Side-chain swaps in an antibody Fv modelled against HicA

The target is the mRNA interferase HicA from Sphingobacteriaceae.

Target sequence: MRSFTPKEIIAVLLANGFVLTRSKGSHQIFANAEKGLKTVVPMHHKDLKKGTLHSILKQADIDPDTL

Starting Fv, numbered sequentially along each chain: VH: EVQLQQSGAELVRAGSSVKMSCKASGYGDALATYNWVKQRPGQGLEWIGYILNDAPVTKYNEKFKGKTTLTVDKSSSTAYMQLRSLTSEDSAVYFCARVDFGDDEPQLKYWGQGTTLTVSS VL: DISMTQGTSSLSARLGDRVTISCRASQDIDDALNWYQQKPDGTVSLLIYYADELHSGVPSRFSGSGSGTDYSLTISTLEQEDIATYFCQQRFTPRRTFGGGTKLEIK

In silico complex, binder last:
């Protein structure tokens, strides 16, 4: 799986029915009310660390292979 | 700070189409949604949909899904809304509003001045 | 769909009064609620986001409160410039739903 920036993963979340519900410090909280899911995106200009990216996708129930 | 300038008032015949614009100034690369909102005279605000400026992501209010097409030109920072098969029910003021995801307050805080559409028989 | 109900469509109050405008969501929206002001000239401005966060530059006489399904906008001391229509709006789902609005007049 390639690297993703916070900006790129936000676009993926929006495409998958997530909405930004709250911004707190350097973190943005996205939720999909229909699925009852929440995930948190750390906002910085660098690529997300691989572990962070996998955690975001797992919490969002998004298959990495669809990216 | 973002400023949104909407295209001028439109007077069009029923059955035709119209395309209105919303140009953002003061920003370059921010990931943003352009939201469109309808307000008929004496009525409240009704959300039409949004479009992301940097990926093929749109969301529509189901009521407007067959009526509207949202597009964006990232290079000119301009969002467009096309309304088709116009009727008198489409006569309204249409607002654009923008959310910047890189902003400290990623909310609908930037609103255009509105575009008045009048549909004549 | 989540519906947003503002129980009062029009409200009159005197200068200096404390004014509260209510908004009810058809389901729990987890504080994902904004308040907007529309001046008589049609200009729309953000007042409050996340139910109780004041947008920068908004006078401190404005405040938001509530949780779950019930939310309120309060103007602690009504001023002449507060003549406007006030809308709540949910951000809990991709479909953004506005309340019907409350027109505030000074008597």
């Amino acid at each position: 799986m390639r690297s993703f920036t916070p900006k790129e993963i936000i676009a993926v979340l929006l495409a998958n029915g997530f909405v930004l519900t709250r911004s707190k410090g350097s973190h943005q909280i996205f939720a999909n009310a229909e699925k009852g899911l929440k995930t948190v995106v750390p906002m910085h200009h660098k690529d997300l660390k691989k572990g962070t990216l996998h955690s975001i996708l797992k919490q969002a129930d998004i298959d990495p292979d669809t990216l | 700070e973002v400023q949104l300038q909407q295209s001028g008032a439109e007077l069009v015949r029923a059955g035709s189409s119209v395309k209105m614009s919303c140009k953002a100034s003061g920003y370059g690369d921010a990931l943003a949604t352009y939201n469109w909102v309808k307000q008929r005279p004496g009525q409240g605000l009704e959300w039409i949909g949004y479009i992301l400026n940097d990926a093929p992501v749109t969301k529509y209010n189901e009521k407007f899904k067959g009526k509207t097409t949202l597009t964006v030109d990232k290079s000119s920072s301009t969002a467009y809304m096309q309304l088709r098969s116009l009727t008198s029910e489409d006569s309204a003021v249409y607002f654009c509003a923008r959310v910047d995801f890189g902003d400290d307050e990623p909310q609908l805080k930037y609103w255009g001045q509105g575009t008045t559409l009048t549909v004549s028989s | 769909d989540i519906s947003m109900t503002q129980g009062t469509s029009s409200l009159s109050a005197r200068l200096g009064d404390r004014v509260t405008i209510s908004c009810r969501a058809s389901q729990d929206i987890d504080d994902a609620l904004n308040w907007y002001q529309q001046k008589p000239d049609g200009t729309v401005s953000l007042l409050i986001y996340y139910a109780d966060e004041l947008h920068s530059g908004v006078p401190s006489r404005f405040s938001g409160s509530g949780s779950g399904t019930d939310y309120s906008l309060t103007i602690s001391t009504l001023e002449q410039e507060d003549i406007a229509t006030y809308f709540c709006q949910q951000r809990f789902t991709p479909r953004r739903t506005f309340g019907g609005g409350t027109k505030l007049e000074i008597k």

All structures and binding effects described here are predicted by computation, and none has been measured.

The VL Arg91Tyr variant is thought to leave the starting Fv far better able to bind the target. In CDR-L3, the arginine hydrogen-bonds to the backbone of target Leu20, whereas the tyrosine bonds to the backbone of Thr21 and also rests against that residue. A neutral side chain may suit this strand, which carries target Arg22, better than a positive one. The variant becomes the incumbent, the best design so far.

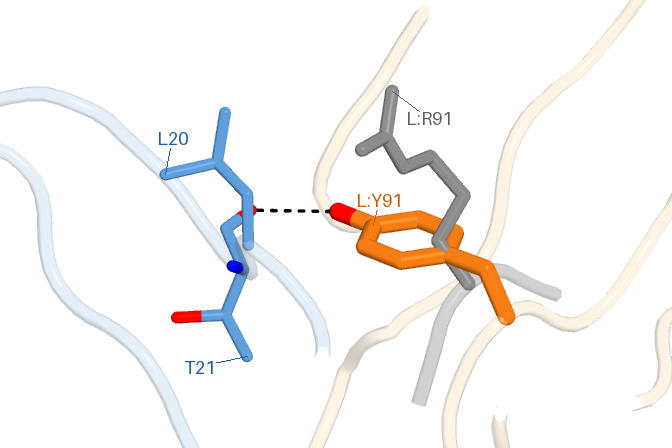
VL Arg91Tyr beside target Leu20 and Thr21, with the old side chain gray, the new one orange and target residues blue. Only one of the repeated predictions is pictured each time, with dashes for its possible hydrogen bonds; the text goes by what most predictions agree on, which may be fewer bonds.

Versus the incumbent, VH Leu52Phe with VL Tyr50Trp is predicted to bind far worse. In CDR-H2, VH Phe52 adds target Ile10 to the leucine's contacts with Ala11 and Leu14, while VL Trp50 in CDR-L2 still meets Thr21 and Arg22. CDR-H3 trades some contacts, and in CDR-H1, VH Asp29 loses its backbone hydrogen bond to target Lys7 and VH Leu31 leaves Ile10. The larger rings may displace their neighbours, though neither can be blamed alone. Both are discarded.

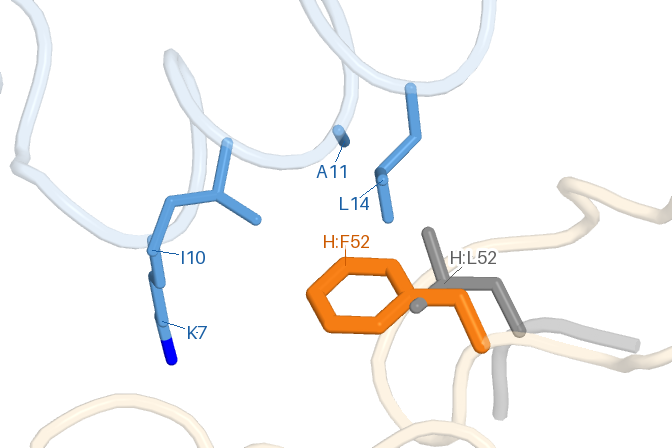
VH Leu52Phe with target Lys7, Ile10, Ala11 and Leu14.

VH Ala55Tyr with VH Gly102Tyr, compared with the incumbent, is predicted to enhance affinity. VH Ala55 in CDR-H2 only grazes target Ala11, but the tyrosine lies along Lys7, Glu8 and Ala11 of the helix. In CDR-H3, where the glycine has no lasting contact, VH Tyr102 reaches target Lys7, Met43, His44 and His45 and hydrogen-bonds to the His44 backbone. The rings plausibly cover surface that the small residues leave bare, although their shares of the gain are unresolved. Both enter the incumbent.

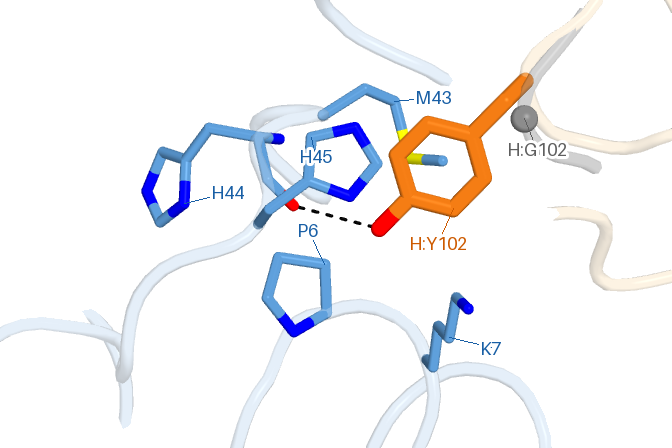
VH Gly102Tyr with target Pro6, Lys7, Met43, His44 and His45.

Next to the incumbent, the VH Tyr102Val variant is expected to bind the target worse. The valine makes a backbone hydrogen bond to target Gln28 but gives up Lys7 and the loop from Met43 to His45. This isolated swap shows that the tyrosine matters in the model, probably because a short, branched side chain cannot reach that loop. The tyrosine stays.

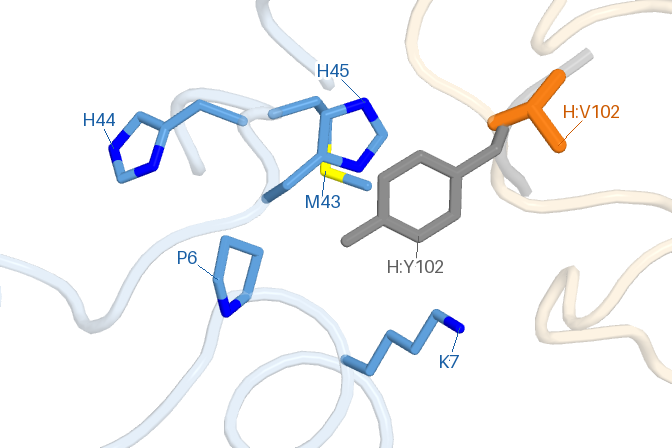
VH Tyr102Val with target Pro6, Lys7, Met43, His44 and His45.

The variant combining VH Tyr102Gly and VH Pro106Thr is thought to be less able to bind than the incumbent. Like valine, the glycine exchanges the tyrosine's contacts for a backbone bond to target Gln28, and VH Phe101 loses its own bond there. Further along CDR-H3, VH Thr106 retains the proline's contacts with target Leu20 and Ser23 and adds Arg22. Lost packing and a looser loop could both contribute, and neither swap is kept.

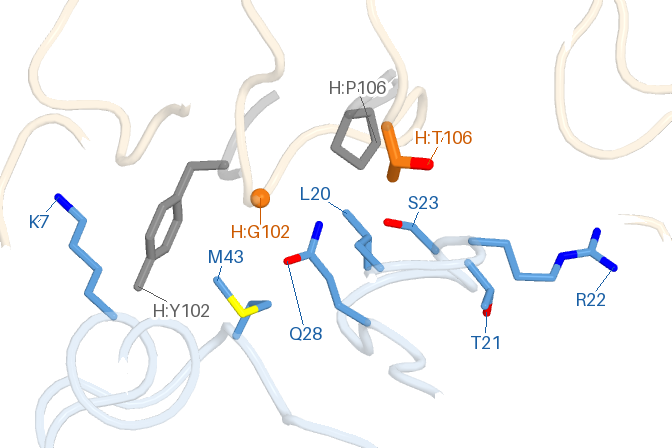
VH Tyr102Gly and Pro106Thr with target Lys7, Leu20 to Ser23, Gln28 and Met43.

Versus the incumbent, VH Tyr55Trp with VH Val57Trp binds worse in the prediction. VH Trp55 holds target Glu8 and Ala11 but leaves Lys7, which forms a salt bridge with VH Asp54 instead. VH Trp57 keeps target Leu14 and Ala15 but lacks the valine's contact with Ala11. Two indoles so close together in CDR-H2 may be too bulky to settle against the helix, and the pair is dropped.

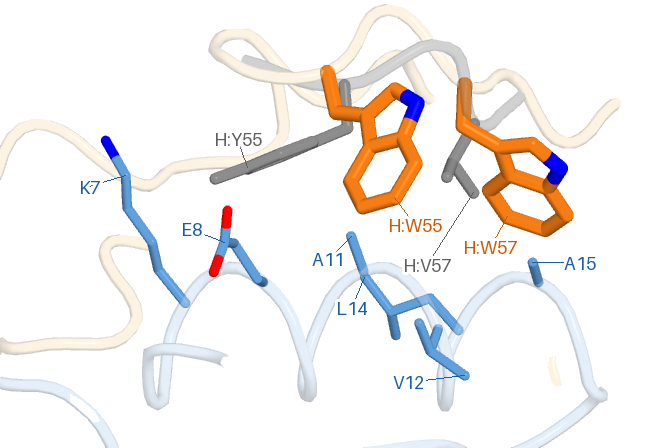
VH Tyr55Trp and Val57Trp with target Lys7, Glu8, Ala11, Val12, Leu14 and Ala15.

VH Tyr50Met with VH Tyr102His, compared with the incumbent, is predicted to reduce affinity. The methionine loses the faint contact of VH Tyr50 in CDR-H2 with target Leu14, while VH Lys59 gains a hold on Ala15. VH His102 merely brushes target Gln28, abandoning Lys7 and the Met43 loop. The smaller, more polar ring seems a poor substitute for tyrosine, though the methionine may share the cost. The incumbent stands.

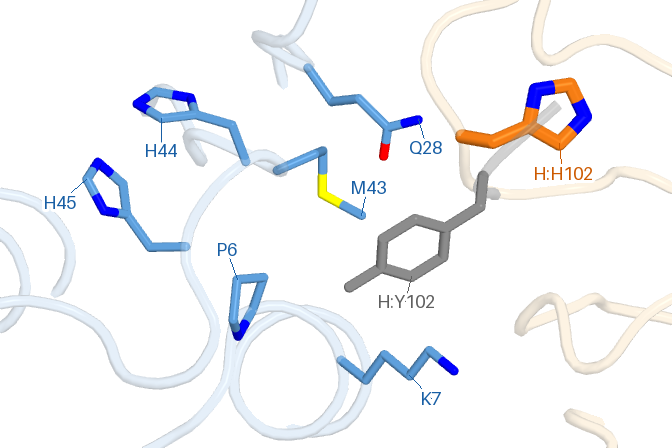
VH Tyr102His with target Pro6, Lys7, Gln28, Met43, His44 and His45.

Next to the incumbent, the variant with VL Tyr91Asn and VL Phe92Leu is expected to bind about equally well. The asparagine loses the tyrosine's bond and packing at target Thr21 and only skims Val19 and Leu20, while the leucine meets Ala33 as the phenylalanine does. Unless the swaps offset each other, the earlier gain at VL position 91 may owe more to removing arginine than to adding tyrosine. Neither swap is adopted.

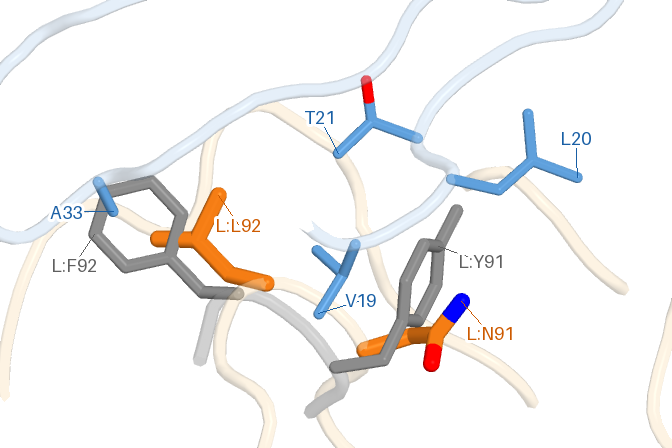
VL Tyr91Asn and Phe92Leu with target Val19, Leu20, Thr21 and Ala33.

The VH Phe101Val variant is thought to be less able to bind than the incumbent. This CDR-H3 phenylalanine sits among target Ile10, Leu14, Leu20 and Phe30, a hydrophobic patch spanning helix and strands. Valine preserves the backbone bond to Gln28 but no longer reaches Leu14 or Phe30. New hydrogen bonds elsewhere in the loop apparently cannot repay an underfilled patch, so the phenylalanine remains.

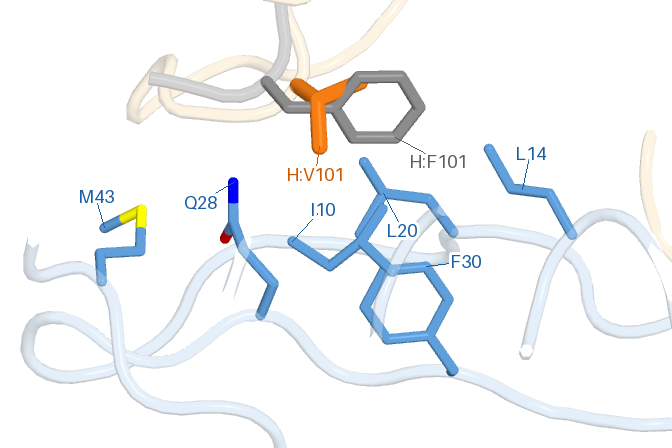
VH Phe101Val with target Ile10, Leu14, Leu20, Gln28, Phe30 and Met43.

Versus the incumbent, VH Pro106Thr alone is modelled as binding worse. Here the threonine touches target Leu20 but loses Ser23, while VH Gln107 gains a hydrogen bond to the Leu20 backbone. Because threonine retains Ser23 in the earlier paired variant, which also fares worse, a cause common to both may be the loss of proline's restraint on CDR-H3. The proline is kept.

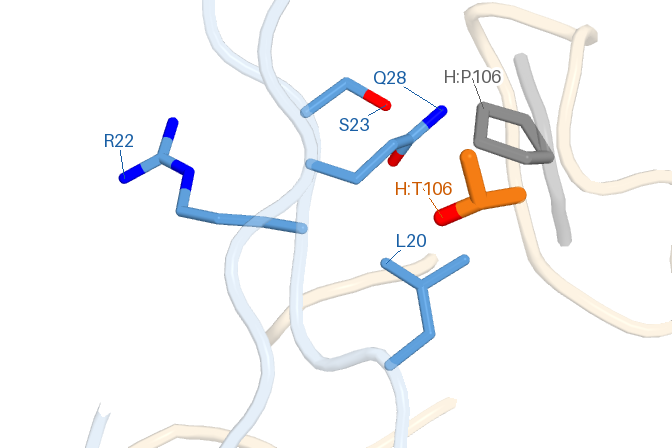
VH Pro106Thr with target Leu20, Arg22, Ser23 and Gln28.

VH Leu31Trp with VH Tyr102Met, compared with the incumbent, is predicted to reduce affinity sharply. The CDR-H1 tryptophan keeps target Lys7 but shifts from Ile10 to Ala11, which VH Val57 then no longer touches. The methionine reaches target Met43, His44 and His45, yet lacks the Lys7 contact and has no hydroxyl to offer the His44 backbone. Crowding at the helix and poorer anchoring at the loop may both count. Neither swap is carried forward.

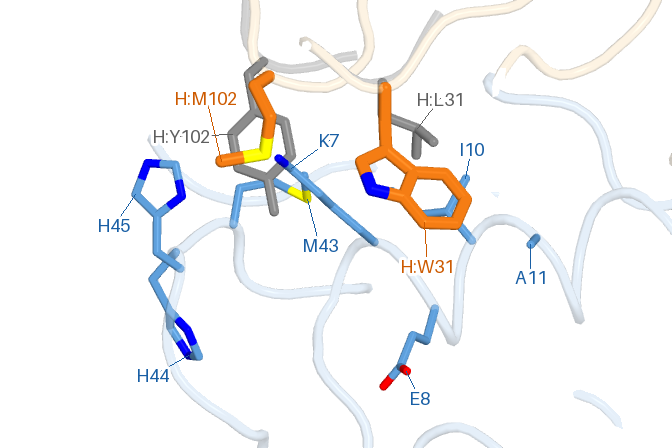
VH Leu31Trp and Tyr102Met with target Lys7, Glu8, Ile10, Ala11 and Met43 to His45.

Next to the incumbent, the VH Tyr55Phe variant is expected to bind about equally well. Both rings lie against target Lys7, Glu8 and Ala11, which suggests that the ring provides the contact and the hydroxyl adds little. With no clear gain, the tyrosine remains.

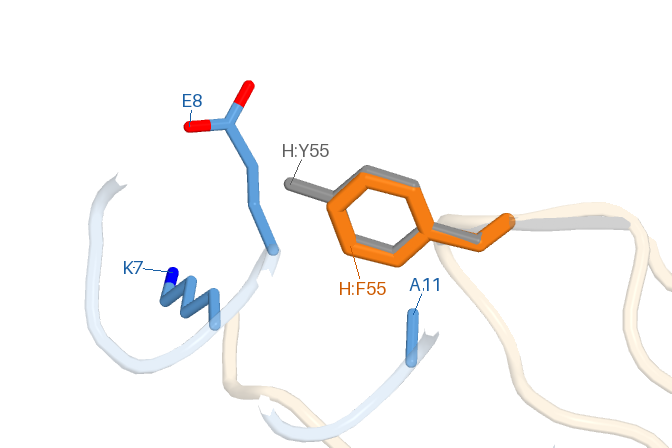
VH Tyr55Phe with target Lys7, Glu8 and Ala11.

The VH Val99Leu variant is thought to be better able to bind than the incumbent. Neither residue at this CDR-H3 position is in regular contact with the target, and VL Tyr91 loses its hydrogen bond to target Thr21, so the contacts do not explain the gain. Leucine might support the loop better from within the Fv, but this is conjecture. The variant becomes the incumbent.

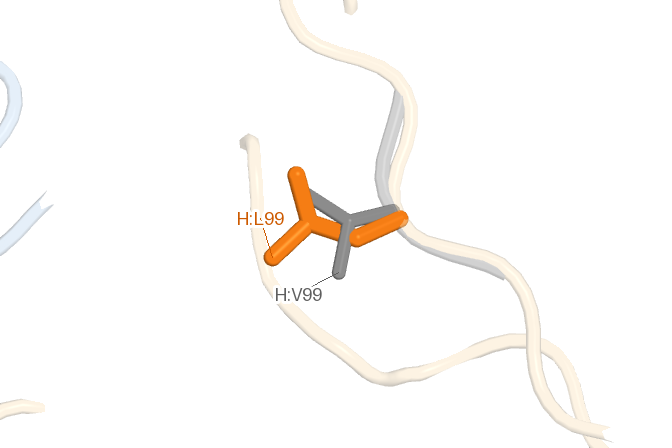
VH Val99Leu, with no target residue near enough to be drawn.

Versus this incumbent, VH Tyr50Phe with VL Phe92Leu is predicted to bind about equally well. The slight contact of VH Tyr50 with target Leu14 disappears, and VL Leu92 again meets Ala33. Elsewhere, VH Lys59 engages target Ala15 while VL Tyr50 leaves Thr21. A second neutral result with VL Leu92 suggests that this contact needs no aromatic ring. The incumbent is unchanged.

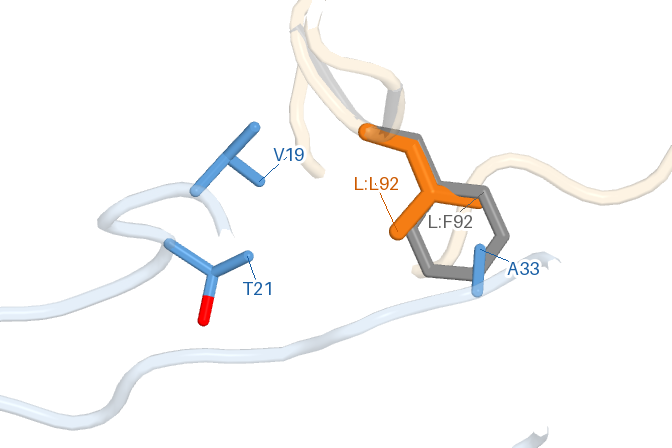
VL Phe92Leu with target Val19, Thr21 and Ala33.

VH Tyr55Phe, now compared with the incumbent carrying VH Leu99, is predicted to roughly preserve affinity. The contacts with target Lys7, Glu8 and Ala11 persist, so the hydroxyl again appears dispensable. The swap is not adopted.

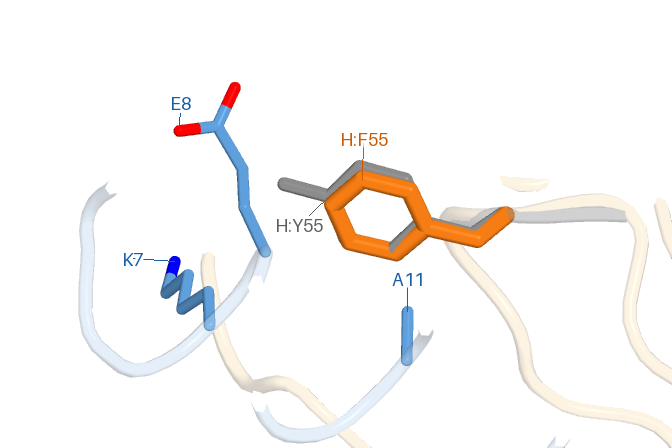
VH Tyr55Phe shown with target Lys7, Glu8 and Ala11.

Next to the incumbent, the VL Pro94Leu variant is expected to bind about equally well. In CDR-L3, the leucine keeps target Val19 but loses Gly17. VH Lys59 gains target Ala15, whereas VH Tyr55 leaves Lys7, VL Tyr50 leaves Thr21 and VL Glu53 loses its salt bridge with Arg22. These changes may balance or simply matter little, and the proline stays.

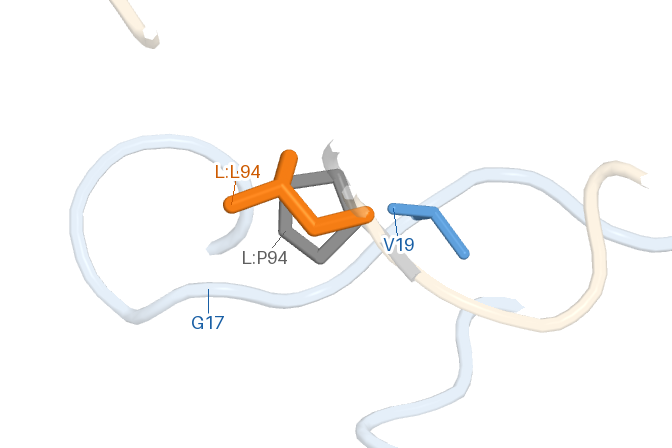
VL Pro94Leu with target Gly17 and Val19.

The best design overall carries VL Arg91Tyr, VH Ala55Tyr, VH Gly102Tyr and VH Val99Leu. It is predicted to bind far better than the starting Fv, through a confidently modelled interface.

Final sequence: VH: EVQLQQSGAELVRAGSSVKMSCKASGYGDALATYNWVKQRPGQGLEWIGYILNDYPVTKYNEKFKGKTTLTVDKSSSTAYMQLRSLTSEDSAVYFCARLDFYDDEPQLKYWGQGTTLTVSS VL: DISMTQGTSSLSARLGDRVTISCRASQDIDDALNWYQQKPDGTVSLLIYYADELHSGVPSRFSGSGSGTDYSLTISTLEQEDIATYFCQQYFTPRRTFGGGTKLEIK

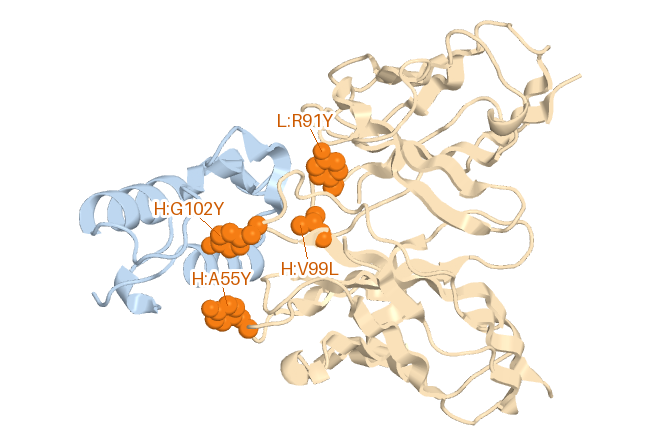
The final complex, with the target pale blue, the binder pale orange and side chains that differ from the start as orange spheres.

Against HicA, the predictions favor an interface anchored by CDR-H3. They call for a large hydrophobic ring at VH 101 to fill the patch of target Ile10, Leu14, Leu20 and Phe30, and for tyrosine at VH 102 to span Lys7 and the Met43 loop and bond to the His44 backbone. Proline is preferred to threonine at VH 106, and leucine to valine at VH 99, away from the target. Along the target helix, tyrosine or phenylalanine serves at VH 55, accompanied by modest aliphatic residues at VH 31, 52 and 57.

On the strand side, the predictions favor a neutral residue over arginine at VL 91 and appear to tolerate leucine at VL 92 and 94. The final model also places VL Tyr50 against target Thr21 and Arg22, and pairs VL Asp30 with Lys38 and VL Glu53 with Arg22, although neither acidic residue is itself varied. The changes to avoid are smaller side chains at VH 101 or 102 and, on the evidence of paired swaps only, bulkier rings at VH 31, 52, 55 and 57 or VL 50, where the existing residues already meet the target.